# Editing a nanobody against a clostridial CdiI domain protein

The target was a CdiI immunity protein domain-containing protein from Clostridia.

Target sequence: MDNKHLIKGYDIFVNGEWDLSPFEHLYELACRDVIQEHINDFNETEKEEIKKLDRILIERAPLFYKALKGFLEAEQKNKPKSHWWWYLNEVVEGKLNPQVN

Starting nanobody, numbered sequentially along its chain: EVQLVESGGGVVQPGGSLRLSCAASGSTDSILFMYWYRQAAGIERELIATIISDDYTMYVDSVKGRFTISRDNSENTMYLQMNSLRAEDTGLYYCAALTPEAGRWVKYWGQGTLVTVSS

Here is the predicted structure of the unmutated complex.
């Protein structure tokens, strides 16, 4: 797996234009799952970029929850709460405090 | 540039199986996501399965447990194994590939392969 492609994919999800359907953007969020499964394979510069993107996603969580609403909720049954990026509704509501790092 | 060619569609009875292939050529090293979509007559094309890189997969509920997406990087080929087929699975099946370029996604499409589930 190419670490730079994973980070680039996550960056496009977090910062890019919404030029795909909401359902397709939901699956782009899976880049963050893959990053987490391989977190120890990233160097310090790459880890800092992931942290930066995580902070942006948390800040923009109301926007992403509004855009992805029912699609996020439908997928949550298949995802652990440690993967907080699938639970943006709870992040927005203050019910889940995501750990950056 | 990426080109995608689907194959393996056909006519099958309910409960039967088919295996679809999607052969990729061109600048394939930059492909991050590969997808299967389907389109029934009169309906929008819908995403049904995705594979990220080699082994991370996600499916829509309607195909989960029946369809399996896989990828063989040595042949630049993605597969969709379709089991327990139903009449509602009839449609045109497309593969797609997504590459990250200059802060944007670039999406490439195949031409489609027809699956008919009929008794």
């Amino acid at each position: 797996m190419d670490n730079k492609h994973l980070i680039k994919g996550y960056d496009i999800f977090v910062n890019g234009e919404w030029d795909l359907s909401p359902f397709e953007h939901l699956y782009e969020l899976a880049c963050r799952d893959v990053i987490q499964e391989h977190i120890n394979d990233f160097n310090e510069t790459e880890k800092e970029e992931i942290k930066k993107l995580d902070r942006i996603l948390i800040e923009r969580a109301p926007l992403f929850y509004k855009a992805l609403k029912g699609f996020l909720e439908a997928e949550q049954k298949n995802k652990p709460k440690s993967h907080w990026w699938w639970y943006l509704n709870e992040v927005v509501e203050g019910k889940l405090n995501p750990q950056v790092n | 540039e990426v080109q995608l060619v689907e194959s393996g569609g056909g006519v099958v009875q309910p409960g039967g199986s088919l295996r679809l292939s999607c052969a990729a050529s061109g600048s394939t090293d930059s492909i991050l996501f590969m997808y299967w979509y389907r389109q029934a007559a009169g309906i929008e094309r819908e995403l049904i399965a995705t594979i990220i890189s080699d082994d991370y997969t996600m499916y829509v509920d309607s195909v989960k447990g029946r369809f399996t997406i896989s990828r063989d990087n040595s042949e630049n080929t993605m597969y969709l194994q379709m089991n327990s087929l139903r009449a509602e699975d009839t449609g045109l099946y497309y593969c797609a590939a997504l590459t990250p370029e200059a802060g944007r996604w670039v999406k490439y499409w195949g031409q489609g392969t027809l699956v008919t589930v009929s008794s």

Every structure and every shift in binding described here was computed, and none was measured.

## The CDR1 and CDR3 loops

The first candidate, F33L+P100Q+W105I, was predicted to perform worse against the target than the starting design, which remained the incumbent. The binder's Phe33 had rested on target Tyr27, Glu28 and Cys31, and its Pro100 on target Lys8. Its Trp105 had covered target Gly9, Ile12, Leu20 and Glu28, hydrogen bonding to the last. The variant could not be placed reliably. Losing aromatic surface was a plausible cause, but no single edit could be blamed.

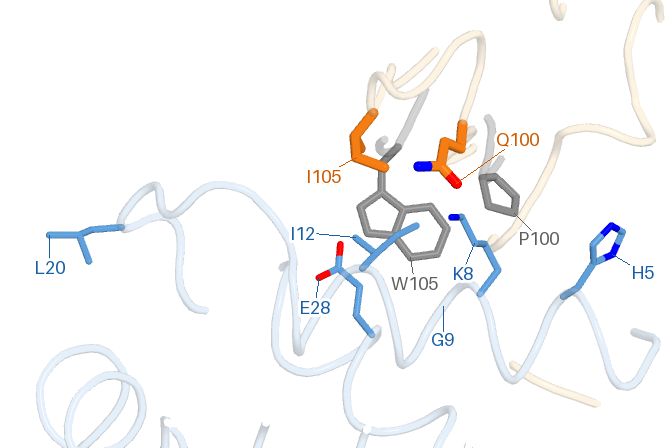
W105I and P100Q beside target His5, Lys8, Gly9, Ile12, Leu20 and Glu28, with old side chains gray, new ones orange and target residues blue. Throughout, dashed lines are the polar contacts of just the one model drawn; only those that persist from model to model count as bonds in the text.

For the L32H variant, predicted binding deteriorated. The binder's Leu32 had leaned against target His5, and the histidine version yielded no dependable model. A polar ring may have been a poor substitute for leucine's nonpolar surface.

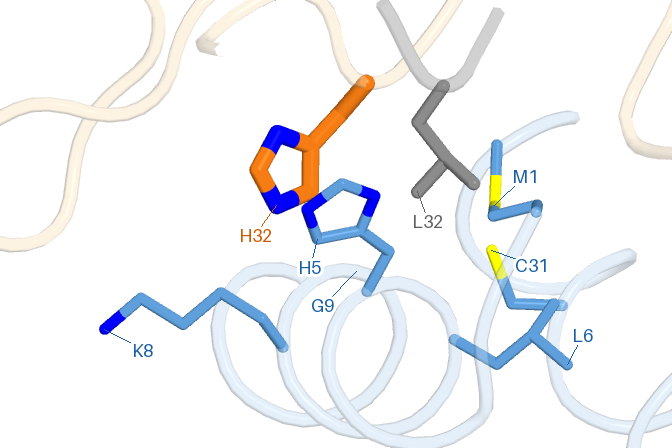
L32H with target Met1, His5, Leu6, Lys8, Gly9 and Cys31.

P100Y+R104A rendered the binder less potent in the prediction. Its Pro100 had lain against target Lys8, while its Arg104 had only grazed target Ile12, Glu17 and Asp19. The new contacts were uncertain. Proline restricts the backbone, so its removal may have loosened CDR3, although the loss of arginine could also have mattered.

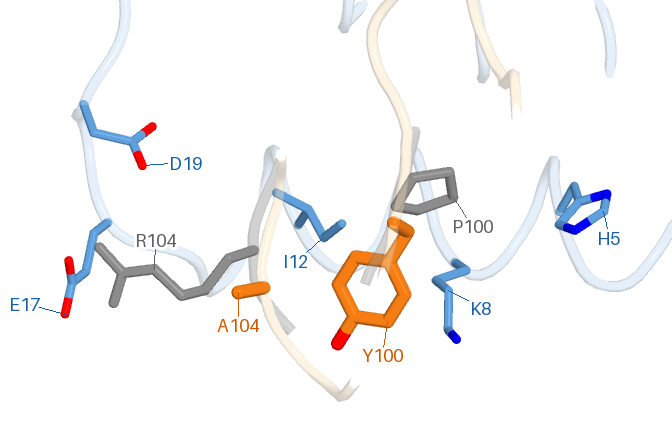
P100Y+R104A laid onto the earlier design's pose, with target His5, Lys8, Ile12, Glu17 and Asp19.

Swapped into the incumbent, G103R boosted predicted binding and was carried forward. The binder's Gly103 had scarcely reached target Ile12. Arg103 formed a salt bridge with target Asp11, lay against Asn15 and Gly16, and made a backbone-to-backbone hydrogen bond with Glu17. The gain probably came from engaging a stretch of the target that glycine had left unused, though not necessarily from the charge itself.

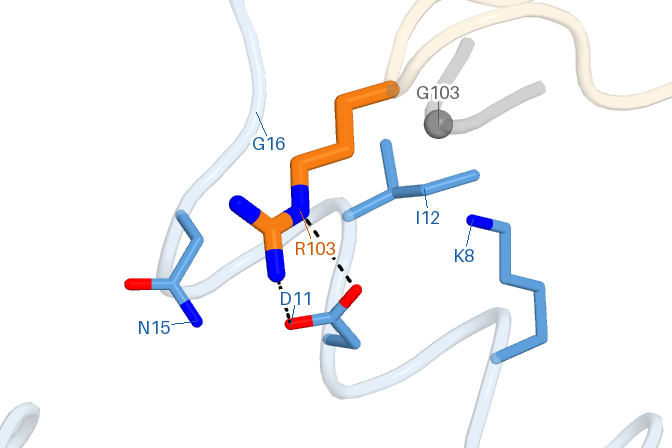
G103R with target Lys8, Asp11, Ile12, Asn15 and Gly16.

Next came S53A+L98K. Relative to the incumbent, computed affinity was raised, and both edits were kept. The binder's Ser53 had lacked a steady partner, whereas Ala53 touched target Met1. Its Leu98 had only brushed target Leu20, whereas Lys98 formed a salt bridge with target Glu28 and a hydrogen bond to the backbone of Glu24. Lysine seemed well matched to this acidic patch, but neither edit was tried alone. Elsewhere, the binder's Arg103 traded its bridge to target Asp11 for a hydrogen bond to the Asn15 backbone, and its Trp105 left target Leu20.

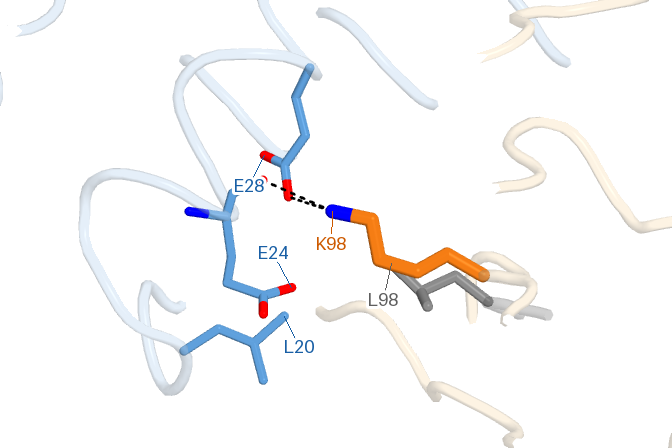
L98K with target Leu20, Glu24 and Glu28.

## CDR2 and its neighbors

The binder bearing M58V was predicted to engage the target less tightly than the incumbent did. Its Met58 had spanned target Tyr27, Glu75 and Trp86, but Val58 reached only Tyr27. The salt bridge from binder Asp61 to target Lys77 also disappeared, as did a hydrogen bond from binder Lys64 to target Asn78. Short, branched valine apparently lacked the reach to hold this edge of the interface together.

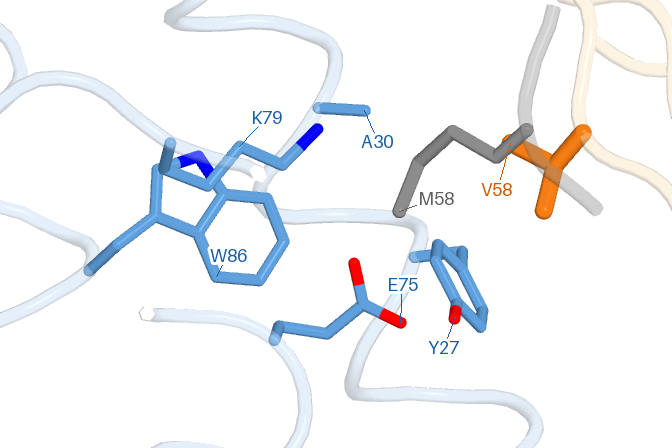
M58V with target Tyr27, Ala30, Glu75, Lys79 and Trp86.

The S30D+L32N+I52F candidate performed far worse than the incumbent in the prediction. The binder's Ile52 had nestled against target Ala30 and Val34, while its Ser30 and Leu32 had made only glancing contacts around target His5. No trustworthy complex emerged. Phenylalanine may have crowded the target helix, but its effect could not be separated from that of the more polar CDR1.

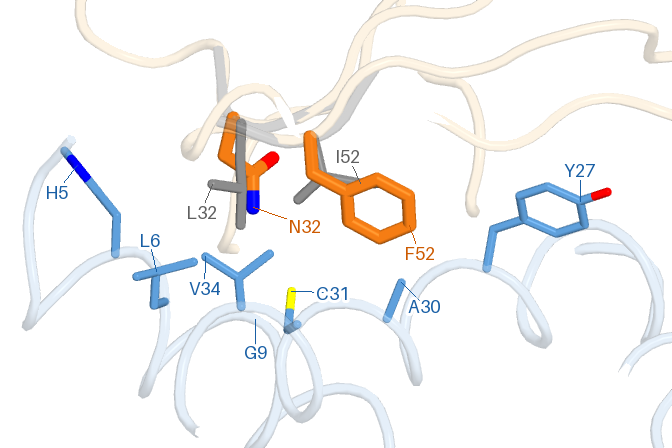
I52F and L32N laid onto the earlier design's pose, with target His5, Leu6, Gly9, Tyr27, Ala30, Cys31 and Val34.

For the Y56E+W105K variant, modelled binding deteriorated sharply. The binder's Tyr56 had lain across target Ala30, Asp33, Val34 and Glu37, hydrogen bonding to Asp33 and Lys79. Its Trp105 had covered target Gly9, Ile12 and Glu28. The variant's position was unresolved, but it lacked aromatic rings in both loops, and glutamate might also have been repelled by target Asp33 and Glu37.

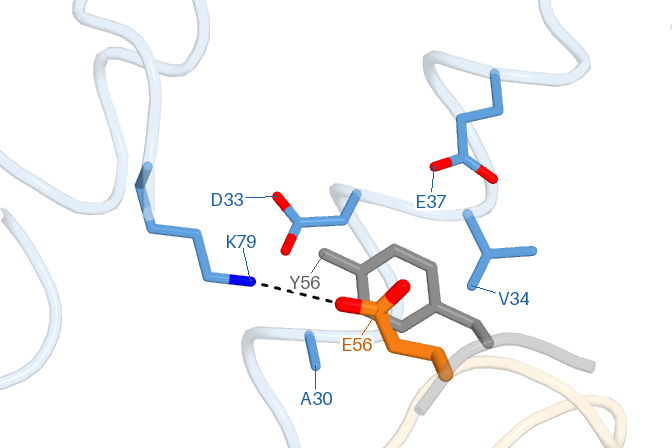
Y56E with target Ala30, Asp33, Val34, Glu37 and Lys79.

Y56N+A102Q lowered the binder's predicted potency. Its Asn56 kept only the contact with target Val34, losing tyrosine's hydrogen bonds. Its Gln102 made the same backbone hydrogen bond to target Lys8 that Ala102 had. The contacts therefore pointed to the missing tyrosine, although the pair of edits did not isolate it.

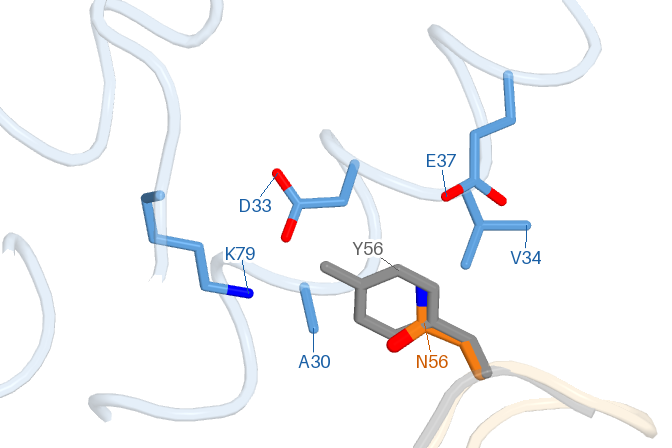
Y56N with target Ala30, Asp33, Val34, Glu37 and Lys79.

## Around target Tyr27 and Glu28

Introduced into the incumbent, F33I+D54E+R104Y boosted computed binding, and all three edits were carried forward. The binder's Ile33 retained target Glu28 but gave up Tyr27 and Cys31. Its Glu54 had no steady partner where Asp54 had grazed target Met1, and its Tyr104 merely brushed target Ile12 where Arg104 had by then formed a salt bridge with Asp19.

These local losses did not explain the gain, which may have come from a resettling of the interface. The binder's Leu32 gained contact with target Leu6, its Pro100 met target His5, and its Lys98 exchanged its hydrogen bond to target Glu24 for a salt bridge. Hydrogen bonds to target Asn15 and Asn78 were lost.

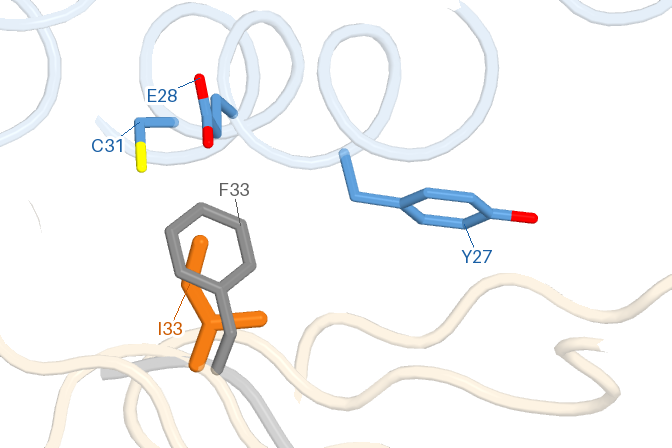
F33I with target Tyr27, Glu28 and Cys31.

The following candidate carried T50I. Its predicted affinity was neither clearly raised nor lowered, so the incumbent stayed. Threonine and isoleucine, both branched near the backbone, sat against target Tyr27. The binder's Lys98 regained its hydrogen bond to the target Glu24 backbone while its Leu47 lost target Phe23, changes that may have offset each other.

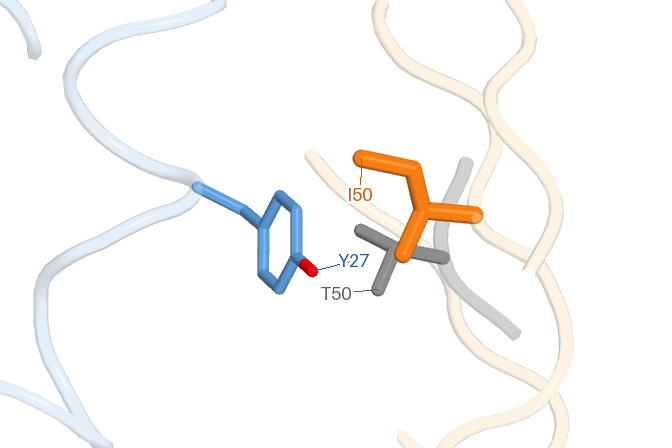
T50I with target Tyr27.

The binder bearing W105L was expected to engage the target far less tightly than the incumbent did. Its Trp105 had covered target Gly9, Ile12, Glu28 and Cys31 and hydrogen bonded to Glu28. With leucine, no convincing arrangement was found. This edit isolated the tryptophan and suggested that being hydrophobic was not enough: leucine has neither the broad ring to fill the space over a glycine nor a side-chain hydrogen bond donor.

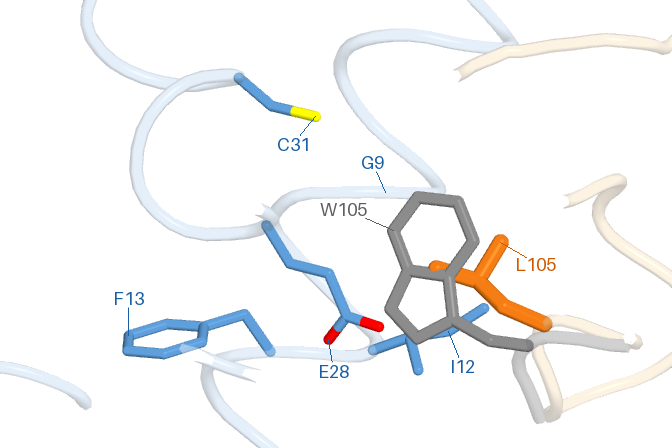
W105L with target Gly9, Ile12, Phe13, Glu28 and Cys31.

## CDR1 and the surrounding loops

Against the target, the S30N variant was predicted to perform about on par with the incumbent, and it was not kept. The binder's Ser30 had hardly met target His5, whereas Asn30 hydrogen bonded to it. Such a bond may earn little when it simply replaces bonds to water.

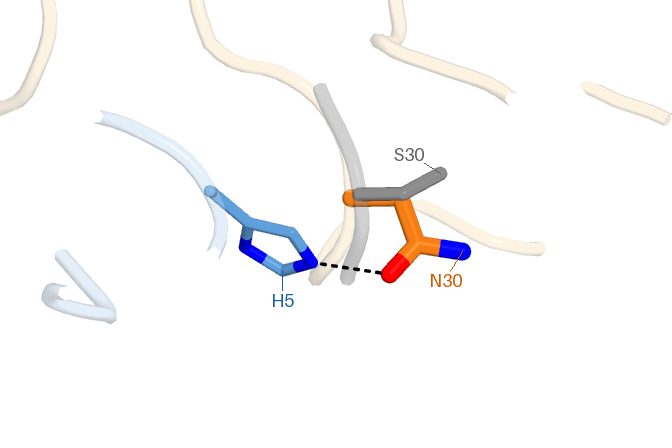
S30N with target His5.

For S30R+R103N, computed binding persisted essentially unchanged, and the incumbent stood. The binder's Arg30 lay more fully against target His5 than serine had. Its Asn103 skimmed target Ile12, which was all that Arg103 still did, suggesting that arginine was not essential there by this stage. Elsewhere, binder Leu47, Lys98 and Trp105 lost their respective links to target Phe23, Glu24 and Cys31.

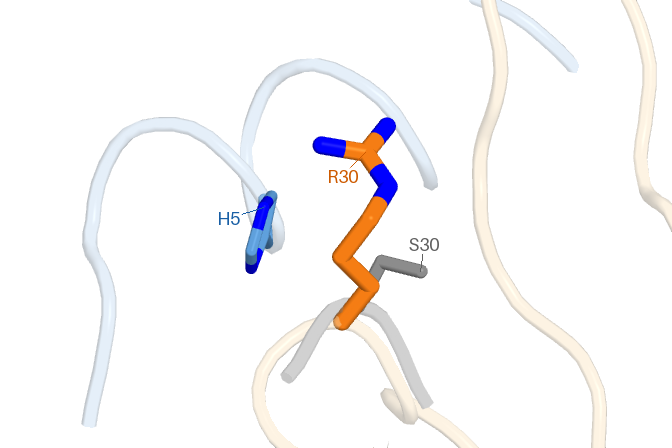
S30R with target His5.

S30R+Y35F+W105R rendered the binder far less potent in the prediction. Its Arg30, like serine, only grazed target His5, and its Phe35 kept tyrosine's contact with target Tyr27. Arg105 formed salt bridges with target Asp19 and Glu28 and hydrogen bonds to the Ile12 and Glu17 backbones, but left Gly9 and Cys31, which tryptophan had covered. Binder Ile33 also lost target Glu28, and binder Lys98 its bridge to target Glu24. The new polar bonds apparently could not replace the ring's fit, though the other edits may have contributed.

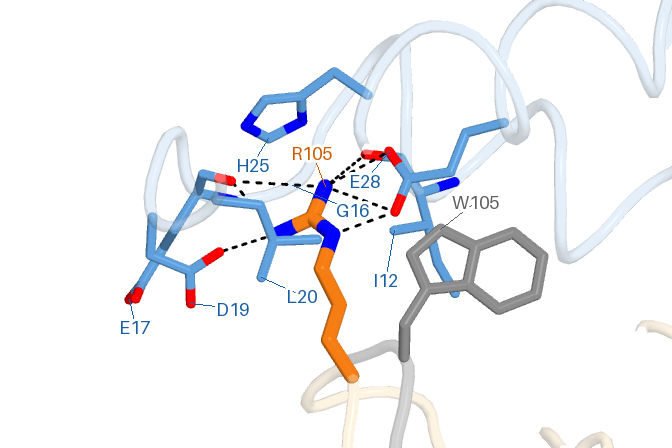
W105R with target Ile12, Gly16, Glu17, Asp19, Leu20, His25 and Glu28.

Swapped into the incumbent, Y35N+I52T severely impaired predicted binding. The binder's Tyr35 had rested on target Tyr27, and its Ile52 on target Ala30 and Val34. The variant could not be positioned with confidence. Both replacements were smaller and polar, so lost nonpolar contact at either site was a reasonable explanation.

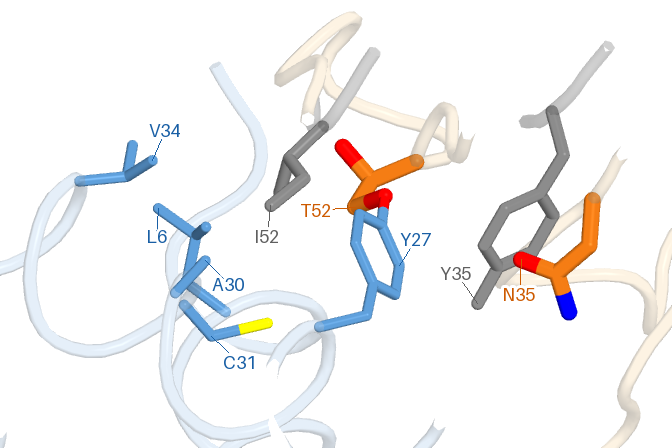
I52T and Y35N with target Leu6, Tyr27, Ala30, Cys31 and Val34.

## The whole interface

The best design overall carried F33I+S53A+D54E+L98K+G103R+R104Y. It was predicted to bind far better than the start, and its interface was modelled with moderate confidence.

Final sequence: EVQLVESGGGVVQPGGSLRLSCAASGSTDSILIMYWYRQAAGIERELIATIIAEDYTMYVDSVKGRFTISRDNSENTMYLQMNSLRAEDTGLYYCAAKTPEARYWVKYWGQGTLVTVSS

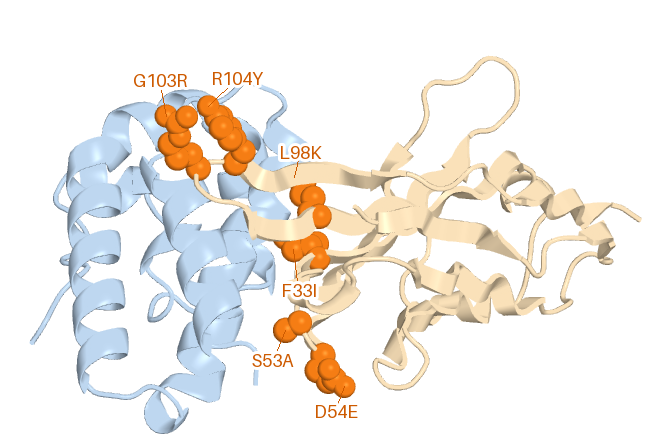
The final complex, with the target pale blue, the binder pale orange and side chains that differ from the start as orange spheres.

The predictions most clearly favored tryptophan at binder position 105, lying over target Gly9, Ile12 and Cys31 and bonding to Glu28. Every candidate that replaced it fared worse. Single edits also supported a long methionine over valine at 58, and leucine over histidine at 32. Combined edits suggested keeping the binder's Tyr56 against target Asp33 and Lys79, its Ile52 against target Ala30 and Val34, its Tyr35 against target Tyr27, and its Pro100 against target His5 and Lys8.

Around this largely nonpolar core, the favored design answered the target's charges. Binder Lys98 paired with target Glu24 and Glu28, binder Lys107 with target Glu24, and binder Asp61 with target Lys77, although positions 107 and 61 were never varied. Arginine was preferred to glycine at 103, but its early contacts did not last. Positions 30 and 50 tolerated some change without a predicted gain.

The predictions argued against shrinking the core side chains or exchanging them for polar or charged ones, even where new salt bridges appeared. Position 33 was an exception, accepting the smaller isoleucine alongside other edits. Overall, they favored a binder that kept its aromatic and aliphatic cover on the target's helices and offered positive charge to the acidic patch beside it.